Nanobody mutants against hypoxanthine phosphoribosyltransferase

The target is hypoxanthine phosphoribosyltransferase from the Terrabacteria group.

Target sequence: MPFAHPAEQRLAELFDSYGIRWEYEPTTFVLATDAEGRPTSAFTPDFYLPDFDLYVELTTLRQPLVTRKHRKLRALAALRPDVRVKMLYRRDVERLAAKYGLGSLVA

Starting nanobody, numbered sequentially along the chain: QLQLVESGGGLVQAGGSMRLSCAASGSVADYLMGWHRQAPGKQRELVAAIFLGLELYDDSVKGRFTISRDNTKNTVYLQMNSLKVEDTAVYYCARSTGVRPRPHYYWGQGTQVTVSS

Folding the sequences together gives this model.
């Protein structure tokens, strides 16, 4: 499966190694619509973990405090308080994957 | 060799609270750390895990149990609130290595939690 970034593939491999089921980008949440009801803002978390009812979003090390992404997360929390999203940093995923030798398998 | 020592177990009334501790002889910071439990005649089951910035919980304990860790003390905690008789079990701390094809775990000796009605 093609991932948008190598860190996403590494995270999927970590989930596999621990037997954690995952779905890649299964849900897009509409955050705003125009006067005709067409979506103008949306958010698609990177992963869904069905056994934990939890969405996971990777944030790049170059953009640890992305203002647009944080606005989208706040909007989602207001619209869907039943939806849980956790942010992970790419550096943390890569550090853990390297410890287990997973990063070399992606190359 | 890594040593994991659980403490904090004992007897508690249903509805009560208890905090388990897992002291590690090595780092807990960059590992999947977990609490498992085993009731008599049952298989050991995952209760909670802390992995990167994620806290993962079995459905039976979600909202009642909280896993956390203190990396400076190499210690992992399980805060257990609103305890039920069915939470009675030996609780084990585990550190996963993530070695394929399946994870290898270092296990503690366990601490008994008994919840009376």
């Amino acid at each position: 499966m093609p991932f948008a970034h190598p860190a996403e593939q590494r995270l999927a491999e970590l989930f596999d190694s621990y037997g954690i089921r995952w779905e890649y980008e299964p849900t897009t949440f509409v955050l705003a619509t125009d006067a005709e009801g067409r979506p103008t803002s949306a958010f698609t978390p990177d992963f869904y973990l069905p056994d934990f009812d939890l969405y996971v979003e990777l944030t790049t090390l170059r953009q640890p405090l992305v203002t647009r992404k944080h606005r989208k997360l706040r909007a989602l929390a207001a619209l869907r308080p039943d939806v849980r999203v956790k942010m992970l940093y790419r550096r943390d995923v890569e550090r853990l994957a390297a410890k287990y030798g997973l990063g070399s398998l992606v190359a | 060799q890594l040593q994991l020592v659980e403490s904090g177990g004992g007897l508690v009334q249903a509805g009560g609270s208890m905090r388990l501790s897992c002291a590690a002889s090595g780092s807990v910071a960059d590992y999947l750390m977990g609490w498992h439990r085993q009731a008599p005649g049952k298989q050991r089951e995952l209760v909670a895990a802390i992995f990167l910035g994620l806290e993962l919980y079995d459905d039976s304990v979600k909202g009642r149990f909280t896993i956390s860790r203190d990396n400076t003390k190499n210690t992992v905690y399980l805060q257990m609130n609103s305890l039920k008789v069915e939470d009675t079990a030996v609780y084990y701390c585990a550190r996963s290595t993530g070695v394929r094809p399946r994870p290898h775990y270092y296990w503690g000796q366990g601490t008994q939690v008994t919840v009376s009605s």

All structures and binding effects described here are computational predictions, not experimental measurements.

1. Phe51Ile + Gly98Leu is expected to be a stronger binder than the starting nanobody, and becomes the reference. In CDR2, the smaller Ile51 keeps the target's Tyr18 and Leu96 but gives up Leu14 and Phe15. In CDR3, where glycine only grazed the surface, Leu98 rests against the target's Leu14, Ser17, Tyr18 and Tyr100. Covering this largely hydrophobic patch plausibly helps, although the two mutations cannot be judged separately.

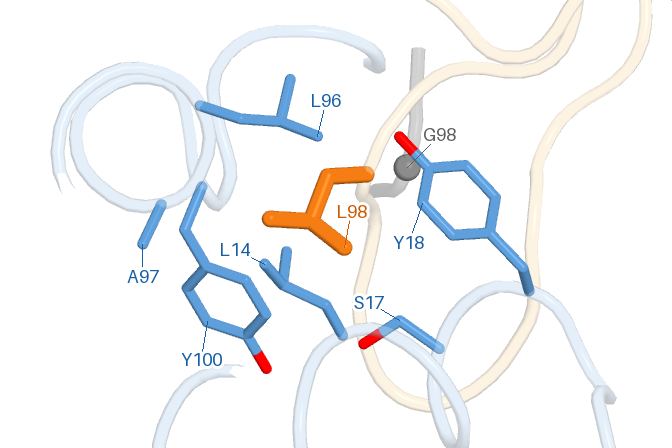
Gly98Leu near target Leu14, Ser17, Tyr18 and Tyr100, with the old side chain gray, the new one orange and target residues blue. Each close-up shows one of several predicted models, with close polar atoms joined by dashes; some don't hold up in repeat predictions, and the text doesn't count them.

2. Adding Tyr105Thr gives an expected stronger binder, and the mutation is carried forward. Tyr105 in CDR3 only brushes the target's Tyr18, and threonine makes no lasting contact with the target. The contacts do not explain the gain.

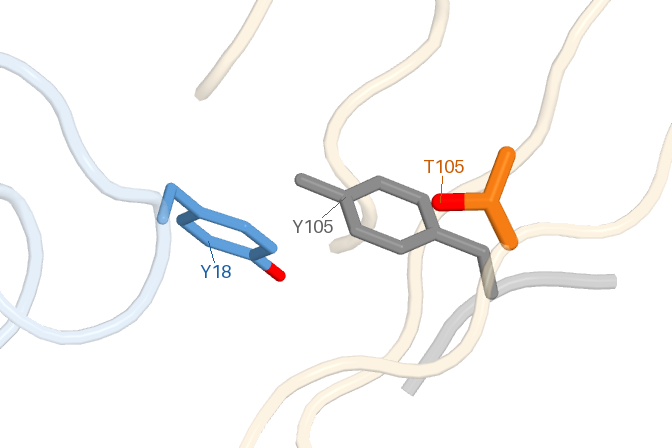
Tyr105Thr beside target Tyr18.

3. With Leu98Glu + Pro103Thr, a much weaker binder is expected, so the reference stands. Both original residues lie against the target's Ser17 and Tyr18, and Leu98 also reaches its Tyr100. Glu98 hardly engages this patch, Thr103 leaves it, and the nanobody shifts, separating its Asp30 from target Leu96. A carboxylate is probably costly to bury among aromatic rings, but the loss of proline may also contribute.

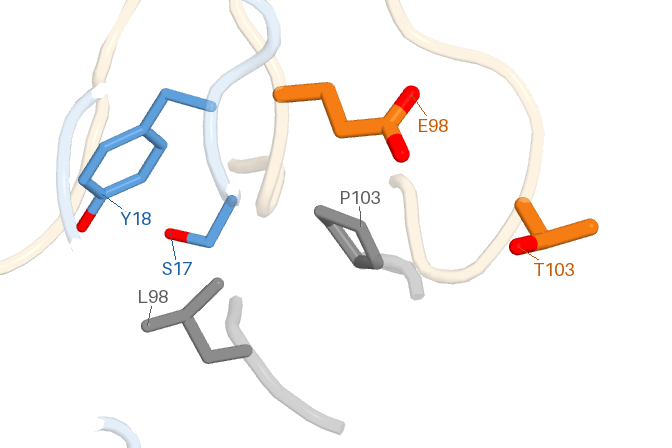
Leu98Glu + Pro103Thr near target Ser17 and Tyr18, with the old binder overlaid on the new pose.

4. The Pro101Gly mutant is expected to bind more strongly and becomes the reference. Pro101 in CDR3 has no persistent partner, and glycine merely skims the target's Ser17. The gains appear elsewhere: binder Ile51 meets target Leu14, binder Leu98 reaches target Leu102, and the backbone of binder Ser96 hydrogen-bonds to target Tyr18. Removing the proline ring may let the loop settle more closely.

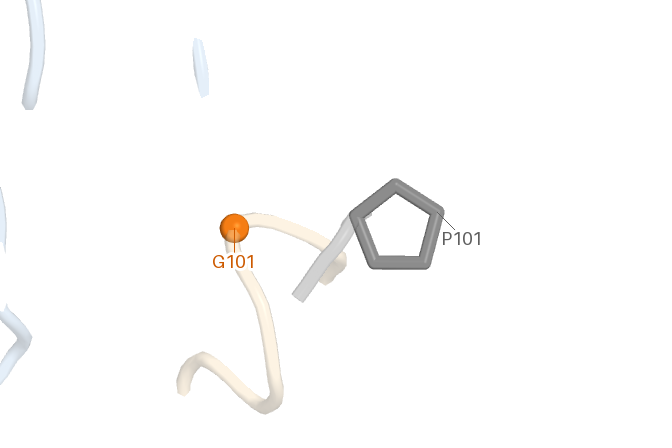
Pro101Gly, with the old binder overlaid on the new pose and no target residue near enough to draw.

5. Leu32Val + Leu54Glu is expected to be a far weaker binder and is set aside. In the reference, Leu32 of CDR1 touches target Tyr18, while Leu54 of CDR2 nestles among the target's Phe15, Val56, Lys86 and Leu88. The mutant cannot be placed reliably on the target, so its contacts are unknown. A charge in that mostly nonpolar pocket is a likely cause, though shortening residue 32 could matter too.

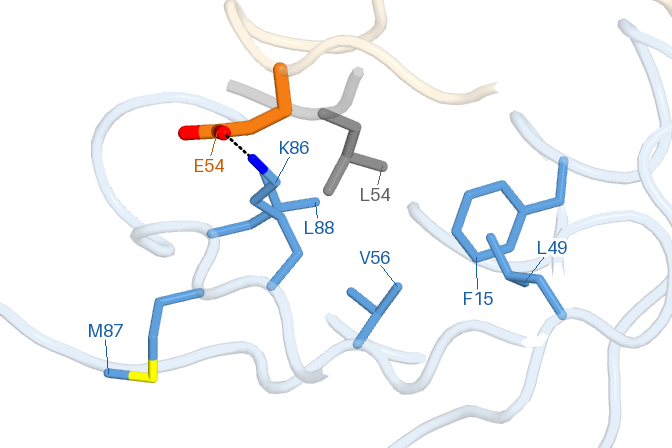
Leu54Glu among target Phe15, Val56, Lys86 and Leu88.

6. Asp30Glu yields what is expected to be a much weaker binder, and aspartate stays. Asp30 in CDR1 forms salt bridges with the target's Arg95 and Lys99, fits against Leu96 and Lys99, and makes a backbone hydrogen bond to Tyr100. Glutamate preserves the bridges and the hydrogen bond but loses the close packing. Charge alone thus seems insufficient, and the side chain's length appears to matter as well.

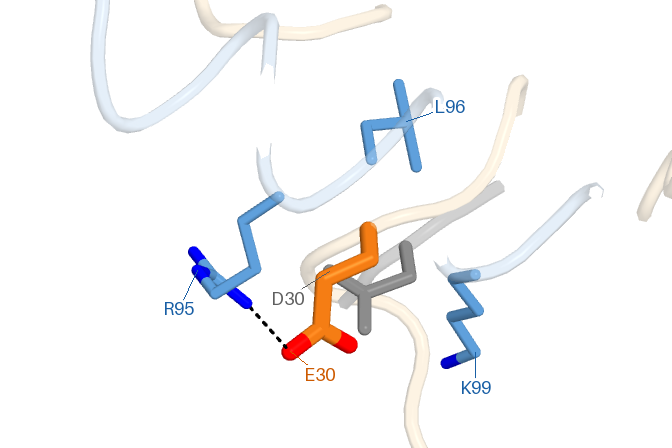
Asp30Glu beside target Arg95, Leu96 and Lys99.

7. For Asp30Gln, the expectation is a far weaker binder than the reference, which is retained. The neutral amide cannot form salt bridges and only grazes the target's Arg95, Leu96, Lys99 and Tyr100. Elsewhere, binder Tyr31 gains target Tyr100, while binder Pro103 loses target Tyr18. Glutamine apparently offers neither the charge nor the fit that this basic stretch of helix favors.

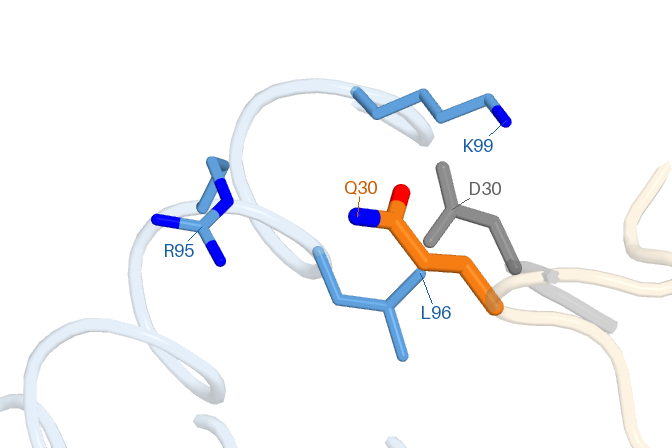
Asp30Gln beside target Arg95, Leu96 and Lys99.

8. Ile51Leu + Gly101Glu is expected to be a stronger binder, and both mutations enter the reference. Leu51 holds on to the target's Tyr18 but loses Leu14, while Glu101 reaches the target's Leu102, which glycine did not touch. Glutamate forms no salt bridge here, so its methylene groups may supply useful packing. Neither mutation is tested alone, and the credit cannot be assigned.

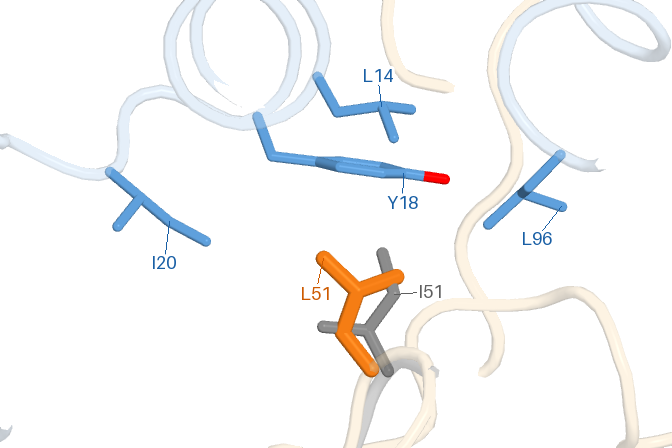
Ile51Leu among target Leu14, Tyr18, Ile20 and Leu96.

9. Leu98Gln makes for a much weaker expected binder, so leucine is kept. Glutamine stays against the target's Tyr18 and hydrogen-bonds to the backbone of Ser17, but loses Tyr100. Its CDR3 neighbors also let go: Ser96 and Pro103 of target Tyr18, and Glu101 of target Leu102. A hydrophobic residue at 98 seems to seat the whole loop in a way that the new hydrogen bond cannot.

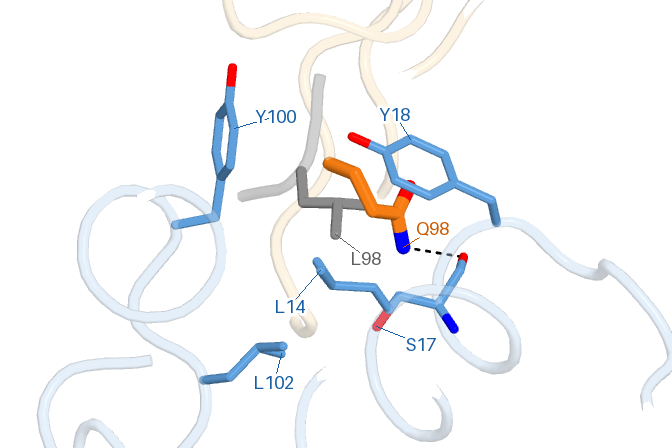
Leu98Gln near target Ser17, Tyr18, Tyr100 and Leu102.

10. Asp30Gln, now made on the updated reference, is expected to bind far more weakly and is dropped. Only the backbone hydrogen bond to target Tyr100 survives, without the salt bridges or packing of aspartate. The same result in two backgrounds strengthens the case for a short acidic side chain here.

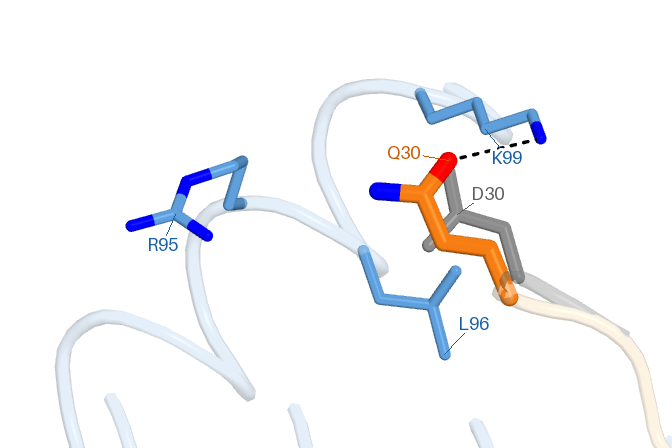
Asp30Gln with target Arg95, Leu96 and Lys99.

11. The Thr97Arg mutant is expected to bind about as well as the reference, which remains unchanged. Thr97 in CDR3 lightly touches the target's Tyr18 and Tyr100, whereas arginine lies firmly against Tyr100. The cost of ordering a long, flexible side chain may cancel the benefit of that contact.

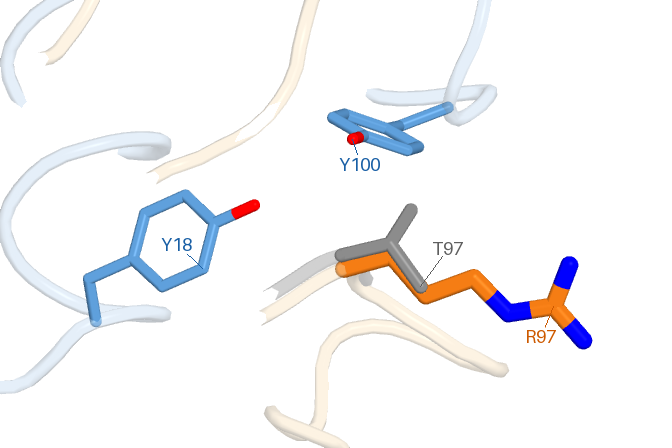
Thr97Arg beside target Tyr18 and Tyr100.

12. With Leu54Ile, the nanobody is expected to be a much weaker binder, and the mutation is discarded. Isoleucine retains the target's Val56 and Leu88 but loses Phe15 and Lys86. Binder Asp30 and Glu101 also lose target Leu96 and Leu102, respectively, and new contacts from binder Tyr31 and Pro103 do not compensate. Isoleucine matches leucine in size but branches nearer the backbone, suggesting that this pocket selects for shape as well as hydrophobicity.

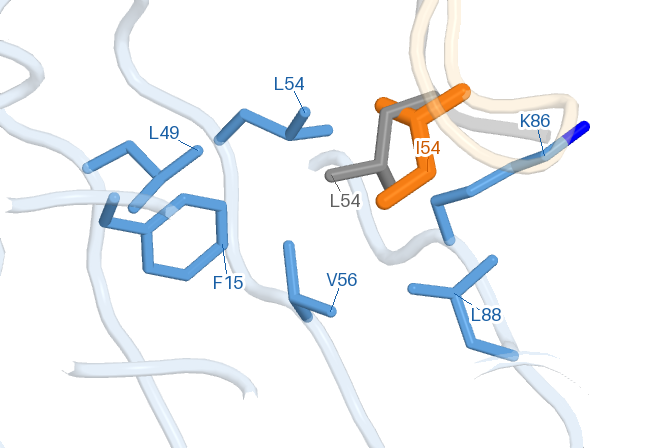
Binder Leu54Ile among target Phe15, Val56, Lys86 and Leu88.

13. Asp30Val + Leu52Lys is expected to be a far weaker binder, leaving the reference in place. Val30 keeps only the target's Leu96 and forfeits the salt bridges. In CDR2, Leu52 sits among the target's Leu88, Asp92, Val93 and Leu96, but lysine contacts Asp92 alone. The nanobody shifts, and its framework residues Leu46 and Lys62 part from target Phe52. Either removing a paired charge or placing a new one on a mostly nonpolar surface could be responsible.

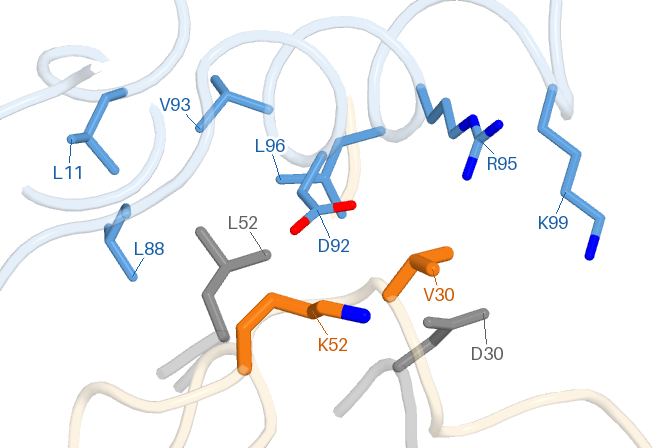
Asp30Val + Leu52Lys near target Leu88, Asp92, Val93, Arg95, Leu96 and Lys99.

14. From Pro103Leu, much weaker binding is expected, and proline is retained. Leucine still touches the target's Tyr18, so the local contact does not account for the drop. However, binder Ser96 and Leu98 both lose Tyr18, and binder Leu54 loses target Lys86. Proline's rigid ring may hold CDR3 in a shape that positions its neighbors.

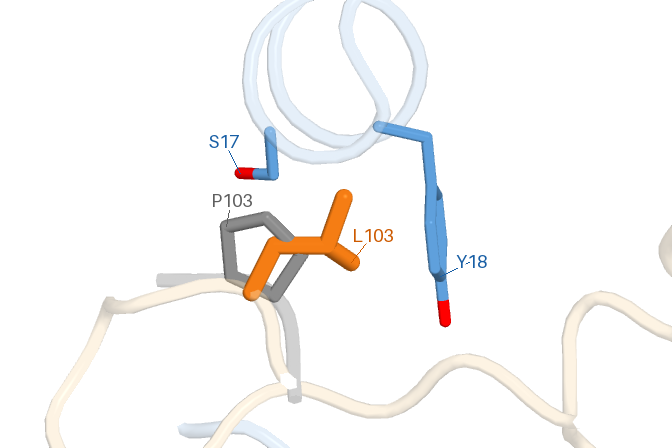
Pro103Leu beside target Ser17 and Tyr18.

15. The Thr97Val + Pro103Tyr mutant is expected to be a far weaker binder and is not kept. Val97 remains marginal to the interface, while Tyr103 leaves the target's Tyr18 for Glu13 and Leu14. The nanobody moves and picks up other contacts, but its Asp30 loses packing with target Lys99 and the hydrogen bond to Tyr100, and its Leu51 loses target Tyr18. This fits a structural role for Pro103, although an effect of Val97 cannot be excluded.

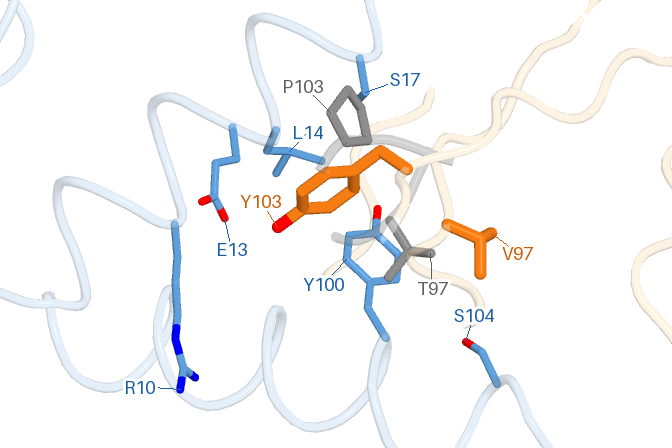
Thr97Val + Pro103Tyr near target Glu13, Leu14, Ser17 and Tyr100, with the old binder overlaid on the new pose.

16. Leu56Lys is expected to make a much weaker binder, so the reference holds. Leu56 in CDR2 leans on the target's Phe52, and lysine touches both Phe52 and Asp51 without forming a salt bridge. Meanwhile, binder Leu46 and Lys62 lose their hold on Phe52, and binder Asp30 loses its bridge to target Lys99. The charge probably disturbs the nonpolar cluster around the phenyl ring.

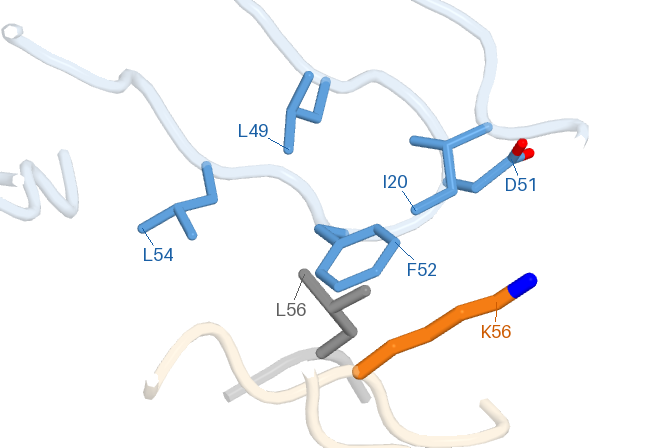
Leu56Lys near target Ile20, Leu49, Asp51 and Phe52.

The best design overall is mutant 8, which differs from the start by Phe51Leu + Gly98Leu + Pro101Glu + Tyr105Thr. It is expected to be a far stronger binder than the starting nanobody, and its interface is modelled with confidence.

Final sequence: QLQLVESGGGLVQAGGSMRLSCAASGSVADYLMGWHRQAPGKQRELVAAILLGLELYDDSVKGRFTISRDNTKNTVYLQMNSLKVEDTAVYYCARSTLVRERPHTYWGQGTQVTVSS

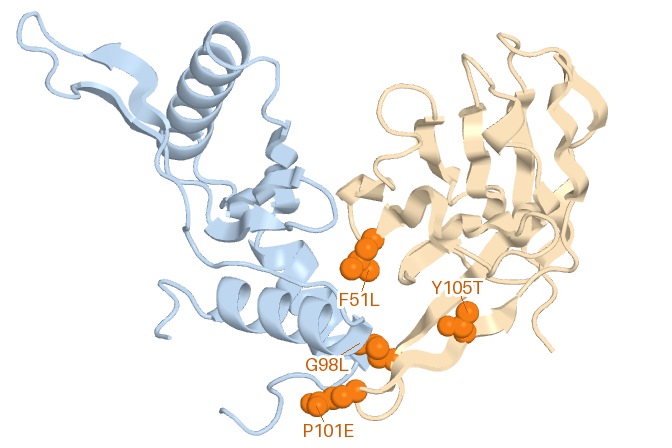
The whole final complex, with the target pale blue, the binder pale orange and side chains that differ from the start as orange spheres.

The predictions favor a binder that covers this target's hydrophobic surface with closely fitting side chains and adds a short acidic anchor. That anchor is Asp30, paired with the target's Arg95 and Lys99. In CDR2, leucine suits position 52 against target Leu88, Val93 and Leu96, position 54 in the pocket by target Phe15 and Val56, and position 56 on target Phe52, supported by framework Leu46 and Lys62. The target's Tyr18 is a hub, surrounded by binder Leu32, Leu51, Leu98 and Pro103 and hydrogen-bonded to the Ser96 backbone.

In CDR3, the predictions favor leucine at 98, proline at 103 but not at 101, and threonine over tyrosine at 105, while 97 tolerates arginine. They disfavor charged or polar replacements at 56 and 98, and probably at 52 and 54, where the evidence comes from double mutants. Even the conservative Asp30Glu and Leu54Ile are best avoided, since predicted binding at these sites appears to depend on length and branching as well as chemical class.